User: The target is an Immunity protein 40 domain-containing protein from Bacteroidaceae.

Target sequence: MDSVFNLNGLGINNVAYSKCEALRMIGCFEEQGIPVLGGDVFLLKDNIPSLTYDNWYCDKNPQESDQEYVIRSCKKAYEYVSTYNSADSNKVLFSLVH

Starting antibody Fv, numbered sequentially along each chain: VH: QVQLQQSRAELARPGASVKMSCKASGYTFTSYDMQWVKQRPGQALEWIGYIDISDGDTKNNQKFKDKATLTADKSSSTAYMQLSSLTSDDSAVYYCARRSVADSYWGQGTTLTVSS VL: DIVLTQSPAILSVTPGDSVSLSCRASQSVEVGLHWYQQRSHESPRLLITYIDTLKSGIPSRFSGNGSGTDFTLNINSVETEDFGMYFCQQRLLYPLTFGGGTKLEIK

Computed backbone of the complex, before any changes:
Amino acid sequence: MDSVFNLNGLGINNVAYSKCEALRMIGCFEEQGIPVLGGDVFLLKDNIPSLTYDNWYCDKNPQESDQEYVIRSCKKAYEYVSTYNSADSNKVLFSLVH
Amino acid sequence: QVQLQQSRAELARPGASVKMSCKASGYTFTSYDMQWVKQRPGQALEWIGYIDISDGDTKNNQKFKDKATLTADKSSSTAYMQLSSLTSDDSAVYYCARRSVADSYWGQGTTLTVSS
Amino acid sequence: DIVLTQSPAILSVTPGDSVSLSCRASQSVEVGLHWYQQRSHESPRLLITYIDTLKSGIPSRFSGNGSGTDFTLNINSVETEDFGMYFCQQRLLYPLTFGGGTKLEIK
Repeated sequence: MDSVFNLNGLGINNVAYSKCEALRMIGCFEEQGIPVLGGDVFLLKDNIPSLTYDNWYCDKNPQESDQEYVIRSCKKAYEYVSTYNSADSNKVLFSLVH
Repeated sequence: QVQLQQSRAELARPGASVKMSCKASGYTFTSYDMQWVKQRPGQALEWIGYIDISDGDTKNNQKFKDKATLTADKSSSTAYMQLSSLTSDDSAVYYCARRSVADSYWGQGTTLTVSS
Repeated sequence: DIVLTQSPAILSVTPGDSVSLSCRASQSVEVGLHWYQQRSHESPRLLITYIDTLKSGIPSRFSGNGSGTDFTLNINSVETEDFGMYFCQQRLLYPLTFGGGTKLEIK
């Protein structure tokens, strides 16, 4: 399975990652100081991404510094992606909003 | 600069309890999890668990759930691990480590010796 | 629990040799495989995250590769400061687990 899929067919200006690549990207975002605001879950059907409407988000708290938000938001994203269960786990994709 | 200063070596009798400390400095204590790891001499590292400093929630390895209790004091930036009902198998070096999804930073370790 | 099996247990080399250390997982850990170095009487130091991402300050003679269940740490031209223990760790599923380690020692 390819590790990255464009979402243009759904009218979304973003990409979706395999589970492996999503976890790697979250690690990269933390190292770059980039928070993960949330993401969406997709399933491949005939090599075409389709929405599952499963998602998560992590809004910045009022008293939180930018660095604190990066750490907390990347942790939430990592835990969501790493624990996501599906019968078709090799067809699950994740978009990351940053 | 980030520093994790662990408490001094402990000598204990079987059946006793000990409480080790890990004092953090150089970063926002509440922003990271603090994990604990056991290493017996010449053996592999064993993950005990972590505490989310911000809310006090813990995630423990089932193997250690009745052995180790993880706590923290935000006001002193110090994490604690209490080990109960000590046996010779508890003799080890114990590390605290600050972790995130991209990194982990380790203290110097606390040696526990349990002898009769 | 995910078991990580490292081989060999002991690797005896001369400085300047190039080596590869193996870590095999009992099930897929995706990219959640990390490598640590522990020199004698020191705490572990994180070398590589996510299979192949070298941490800042780690010499470029270290590299990682692999996927899923089979992973390798490579050290090109071993230096005297490289002798010690090397552990793999998986961070995909709780409880987090470490491999049994490979001791890199001078021949």

Advisor: Every structure and binding outcome here is computed, not measured.

User: Does mutating VH aspartate 33 to glutamine and VL glutamate 30 to leucine enhance binding?

Advisor: No, predicted binding falls sharply. VH Asp33 forms a salt bridge with target Lys75, and VL Glu30 rests against target Cys20. The mutant has no reliable pose. Losing the charge pair may contribute, but neither mutation is tested alone.

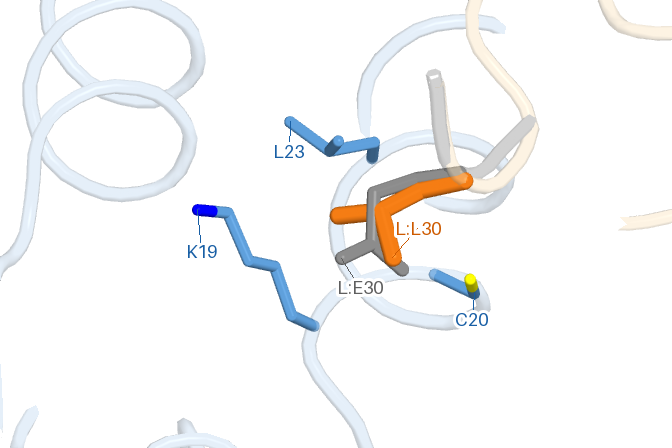
VL glutamate 30 to leucine, overlaid on the earlier pose near target Lys19, Cys20 and Leu23, with the old side chain gray, the new orange and the target blue. In every panel, a dashed line is a polar contact in that particular model; a bond that most other predictions lack is treated as absent in the text.

User: Suppose someone swaps VH valine 101 to arginine and VL glutamate 30 to methionine. Is that an upgrade?

Advisor: No, a large predicted downgrade. VH Val101 nestles against target Glu30, Cys74 and Tyr78, where a long, charged arginine probably cannot fit. The antibody shifts to another pose, with VH Arg101 pairing with target Asp40 and VL Met30 touching target Pro35 and Leu37.

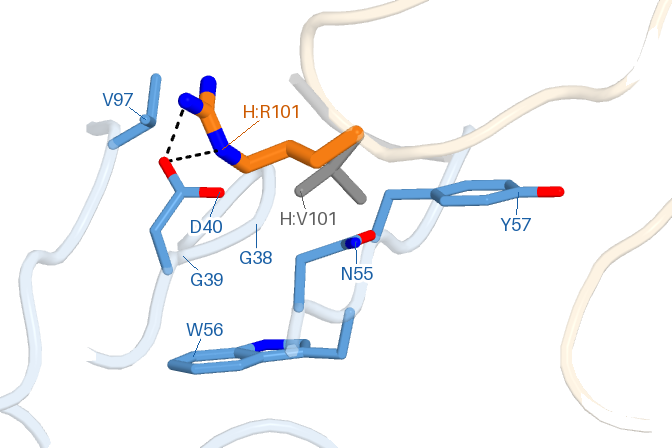
VH valine 101 to arginine in the new pose, near target Asp40, Asn55 and Trp56.

User: Predict the consequence of VL tyrosine 50 to glutamine, aspartate 52 to arginine and leucine 92 to glutamate.

Advisor: Probably weaker engagement. VL Gln50 hydrogen-bonds to target Leu23's backbone but loses the ring's packing on target Gly27 and Tyr78. At VL 52, a salt bridge with target Arg24 becomes a likely repulsion between positive charges. VL 92 remains peripheral.

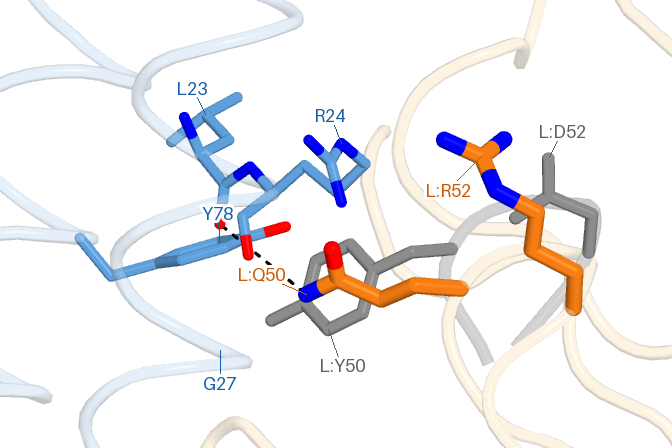
VL tyrosine 50 to glutamine and aspartate 52 to arginine, near target Leu23, Arg24, Gly27 and Tyr78.

User: Does binding improve with VH serine 31 to leucine, VH alanine 102 to aspartate and VL tyrosine 50 to leucine?

Advisor: No, it is predicted to be far weaker, with no dependable pose. VH Ala102 sits against target Gly27, Glu30 and Glu31, so aspartate plausibly brings crowding and repulsion. The design also alters VH Ser31's contact with target Glu68 and removes VL Tyr50's ring.

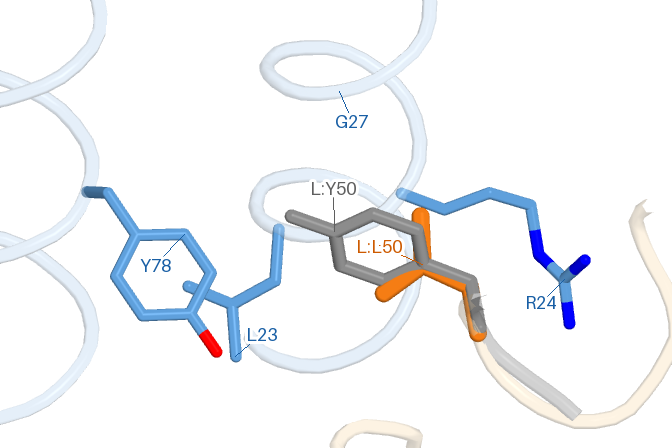
VL tyrosine 50 to leucine, overlaid on the earlier pose near target Leu23, Arg24, Gly27 and Tyr78.

User: Would VH aspartate 33 to glycine, VH alanine 102 to tyrosine and VL tyrosine 50 to histidine be an upgrade?

Advisor: No, a steep predicted downgrade, and the pose is uncertain. Glycine cannot pair with target Lys75, tyrosine is probably too bulky beside target Gly27, and histidine offers target Tyr78 a smaller ring. Any of these could matter.

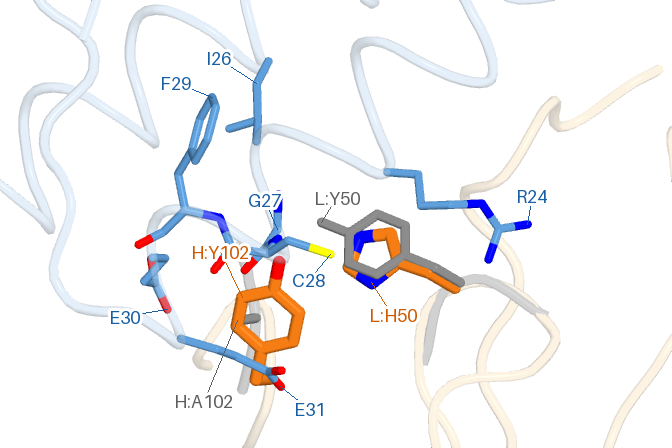
VH alanine 102 to tyrosine and VL tyrosine 50 to histidine, overlaid on the earlier pose near target Arg24, Gly27 and Glu30.

User: What follows from VH valine 101 to alanine, VH alanine 102 to glycine and VL glutamate 30 to aspartate?

Advisor: Probably much weaker engagement, without a trustworthy pose. All three side chains shrink. VH 101 and 102 normally make backbone hydrogen bonds with target Glu30, and trimming them may cost packing and loosen that loop.

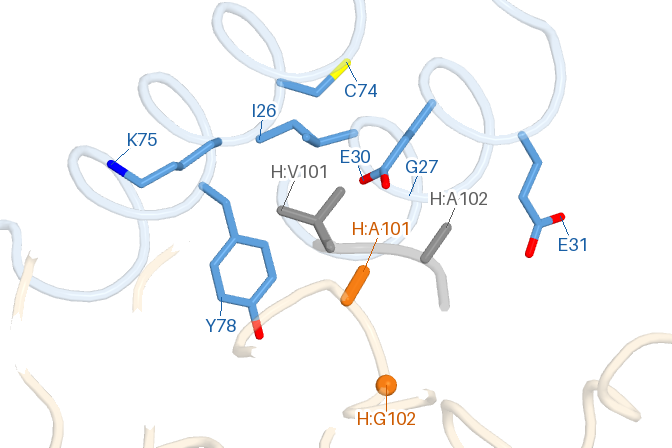
VH valine 101 to alanine and alanine 102 to glycine, near target Gly27, Glu30, Cys74 and Tyr78.

User: Do VH aspartate 52 to asparagine and VL threonine 53 to serine enhance binding?

Advisor: No, predicted binding drops greatly and no pose is convincing. Asparagine keeps the shape but lacks the charge that pairs with target Lys75. VL Thr53 only grazes target Arg24, making the VH mutation the likelier cause, though this is unproven.

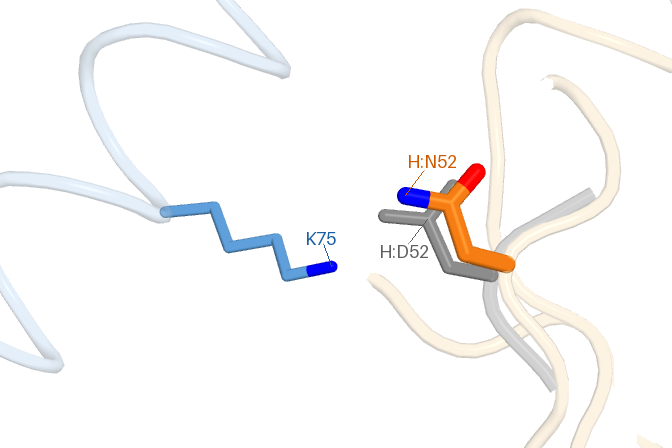
VH aspartate 52 to asparagine, overlaid on the earlier pose near target Lys75.

User: Suppose we swap VL isoleucine 51 to leucine and threonine 53 to methionine. An upgrade?

Advisor: Yes, a predicted upgrade, and this design replaces the start as the running best. Both old residues merely brush target Arg24. VL Leu51 makes no lasting contact, while VL Met53 packs against target Arg24 and Cys28. Its flexible, nonpolar chain plausibly covers surface that threonine cannot reach.

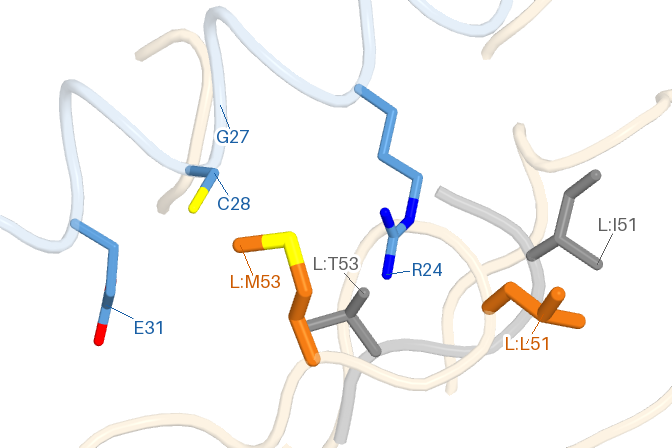
VL isoleucine 51 to leucine and threonine 53 to methionine, near target Arg24 and Cys28.

User: Predict the effect of VH valine 101 to aspartate and alanine 102 to arginine.

Advisor: Probably far weaker engagement than the running best, with no settled pose. Aspartate puts charge where valine meets target Ile26, Cys74 and Tyr78. Arginine might complement the nearby target glutamates, but probably lacks room beside target Gly27.

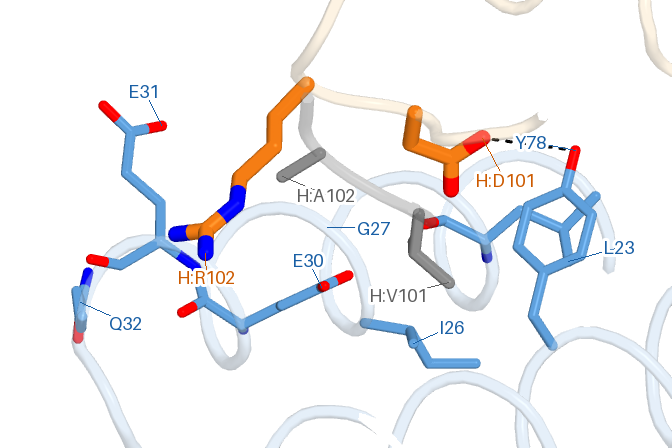
VH valine 101 to aspartate and alanine 102 to arginine, near target Ile26, Gly27, Glu30 and Tyr78.

User: Is binding enhanced by VH serine 31 to alanine, VH arginine 99 to glutamine and VL valine 31 to serine?

Advisor: Yes, predicted binding improves, and all three carry forward. VL Ser31 keeps valine's packing on target Cys20 and Arg24 and adds a hydrogen bond to that cysteine's backbone. VH Ala31 sits more closely against target Glu68, although VH Thr28 loses its hydrogen bond there. VH 99 has no steady contact either way. No single mutation can be credited.

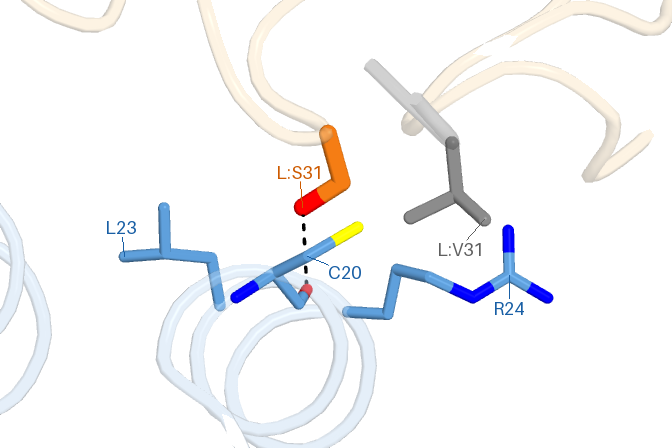
VL valine 31 to serine, near target Cys20, Leu23 and Arg24.

User: Would VH alanine 31 to leucine, VL tyrosine 50 to arginine and VL arginine 91 to tryptophan be an upgrade?

Advisor: No, more of a wash in the predictions, so the running best stands. VH Leu31 reaches target Gln67. VL Arg50 loses packing on target Leu23 and Tyr78, while VL Trp91 gains packing on that tyrosine. VL Tyr94 adds a hydrogen bond to target Glu79, but VH Asp52 loses its salt bridge. Gains and losses seem to cancel.

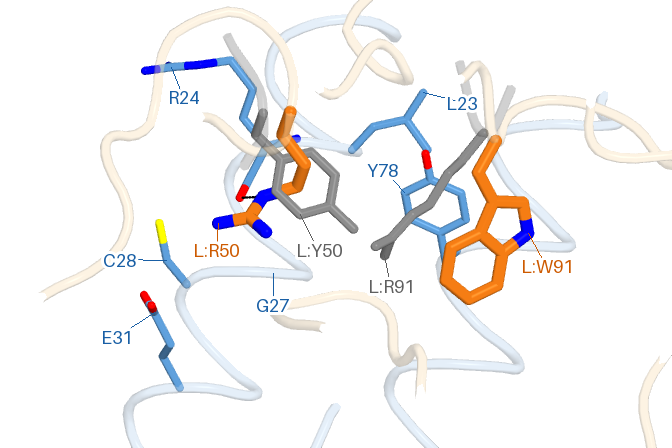
VL tyrosine 50 to arginine and arginine 91 to tryptophan, near target Leu23, Arg24 and Tyr78.

User: What is the consequence of VH aspartate 33 to asparagine, VH aspartate 52 to serine and VL serine 31 to histidine?

Advisor: Probably much weaker engagement. Both salt bridges to target Lys75 vanish, leaving a hydrogen bond from VH Ser52. The bulkier VL His31 only skims target Cys20 and Glu21, losing serine's packing and hydrogen bond.

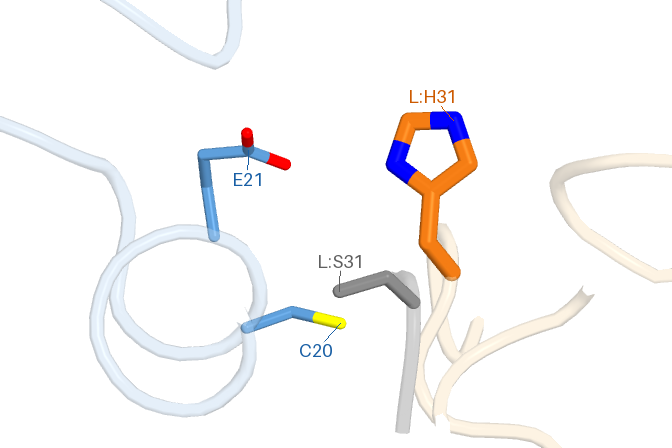
VL serine 31 to histidine in the new pose, near target Cys20 and Glu21.

User: Do VL glycine 32 to alanine and leucine 93 to glutamine enhance binding?

Advisor: Yes, predicted binding improves, making this the running best. The contacts do not explain why: VL 32 still just grazes target Tyr78, and VL 93 still has no steady partner.

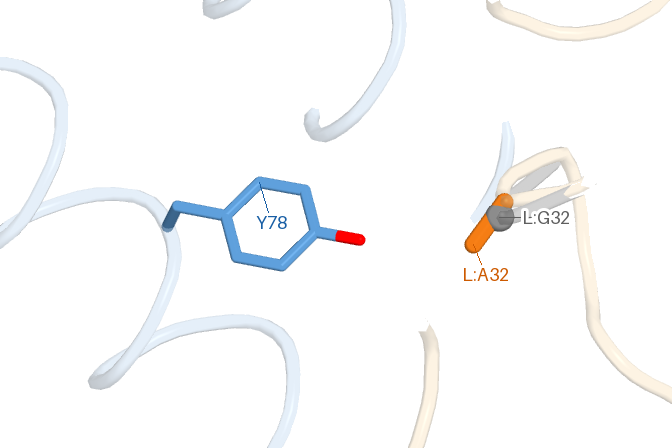
VL glycine 32 to alanine, near target Tyr78.

User: Suppose someone swaps VH serine 100 to isoleucine and VL leucine 92 to asparagine. Is that an upgrade?

Advisor: No, a major predicted downgrade, with no credible pose. VH Ser100 hydrogen-bonds to target Glu30 beside target Ile71, and isoleucine adds bulk while removing the hydroxyl. VL Leu92's packing on target Ser82 may also suffer.

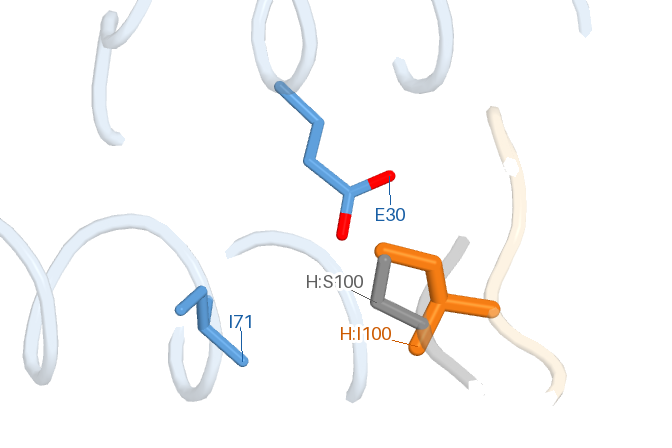
VH serine 100 to isoleucine, near target Glu30 and Ile71.

User: Predict the effect of VH serine 104 to alanine and VL serine 31 to alanine.

Advisor: Probably no real change in engagement, so neither is kept. VH 104 has no steady contact before or after. VL Ala31 retains packing on target Cys20 and Arg24 without the hydrogen bond, suggesting that bond is dispensable.

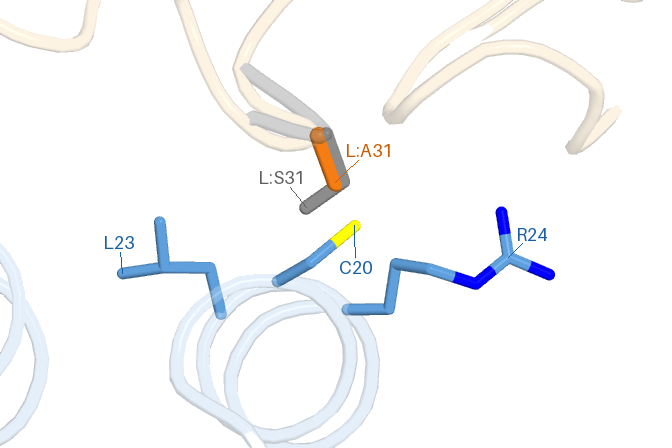
VL serine 31 to alanine, near target Cys20, Leu23 and Arg24.

User: Which design is best overall, and what does this target want?

Advisor: The best combines VH Ala31 and Gln99 with VL Ser31, Ala32, Leu51, Met53 and Gln93. It has a confidently modelled interface and far better predicted binding than the start.

Final sequence: VH: QVQLQQSRAELARPGASVKMSCKASGYTFTAYDMQWVKQRPGQALEWIGYIDISDGDTKNNQKFKDKATLTADKSSSTAYMQLSSLTSDDSAVYYCARQSVADSYWGQGTTLTVSS VL: DIVLTQSPAILSVTPGDSVSLSCRASQSVESALHWYQQRSHESPRLLITYLDMLKSGIPSRFSGNGSGTDFTLNINSVETEDFGMYFCQQRLQYPLTFGGGTKLEIK

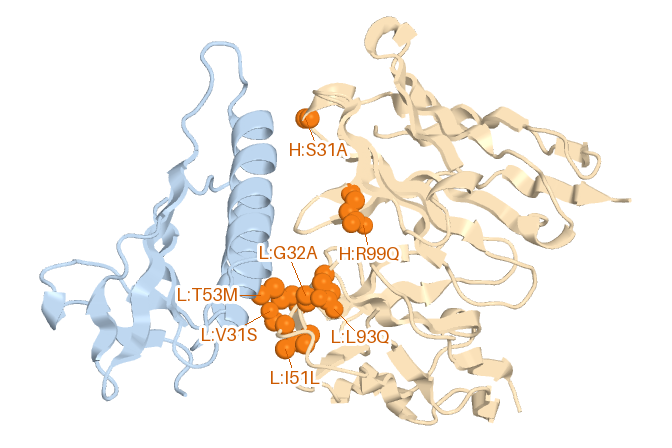
The final complex, with the target pale blue, the antibody pale orange and the mutated side chains as orange spheres.

Against this helical surface, the predictions favor a compact VH loop: Ser100 hydrogen-bonding to target Glu30, Val101 against target Ile26, Cys74 and Tyr78, and Ala102 beside target Gly27. They favor acidic partners for the target's positive charges, with VH Asp33 and Asp52 at target Lys75 and VL Asp52 at target Arg24. VL Lys55 complements target Glu31.

They also favor a small VL 31 near target Cys20, nonpolar reach from VL 53 toward target Cys28, and an aromatic ring against target Tyr78, from VL 50 or perhaps VL 91.

Although the mutations are only tested in groups, the predictions argue against resizing or charging VH 100 to 102, neutralizing the aspartates at target Lys75, or placing a positive charge at VL 52.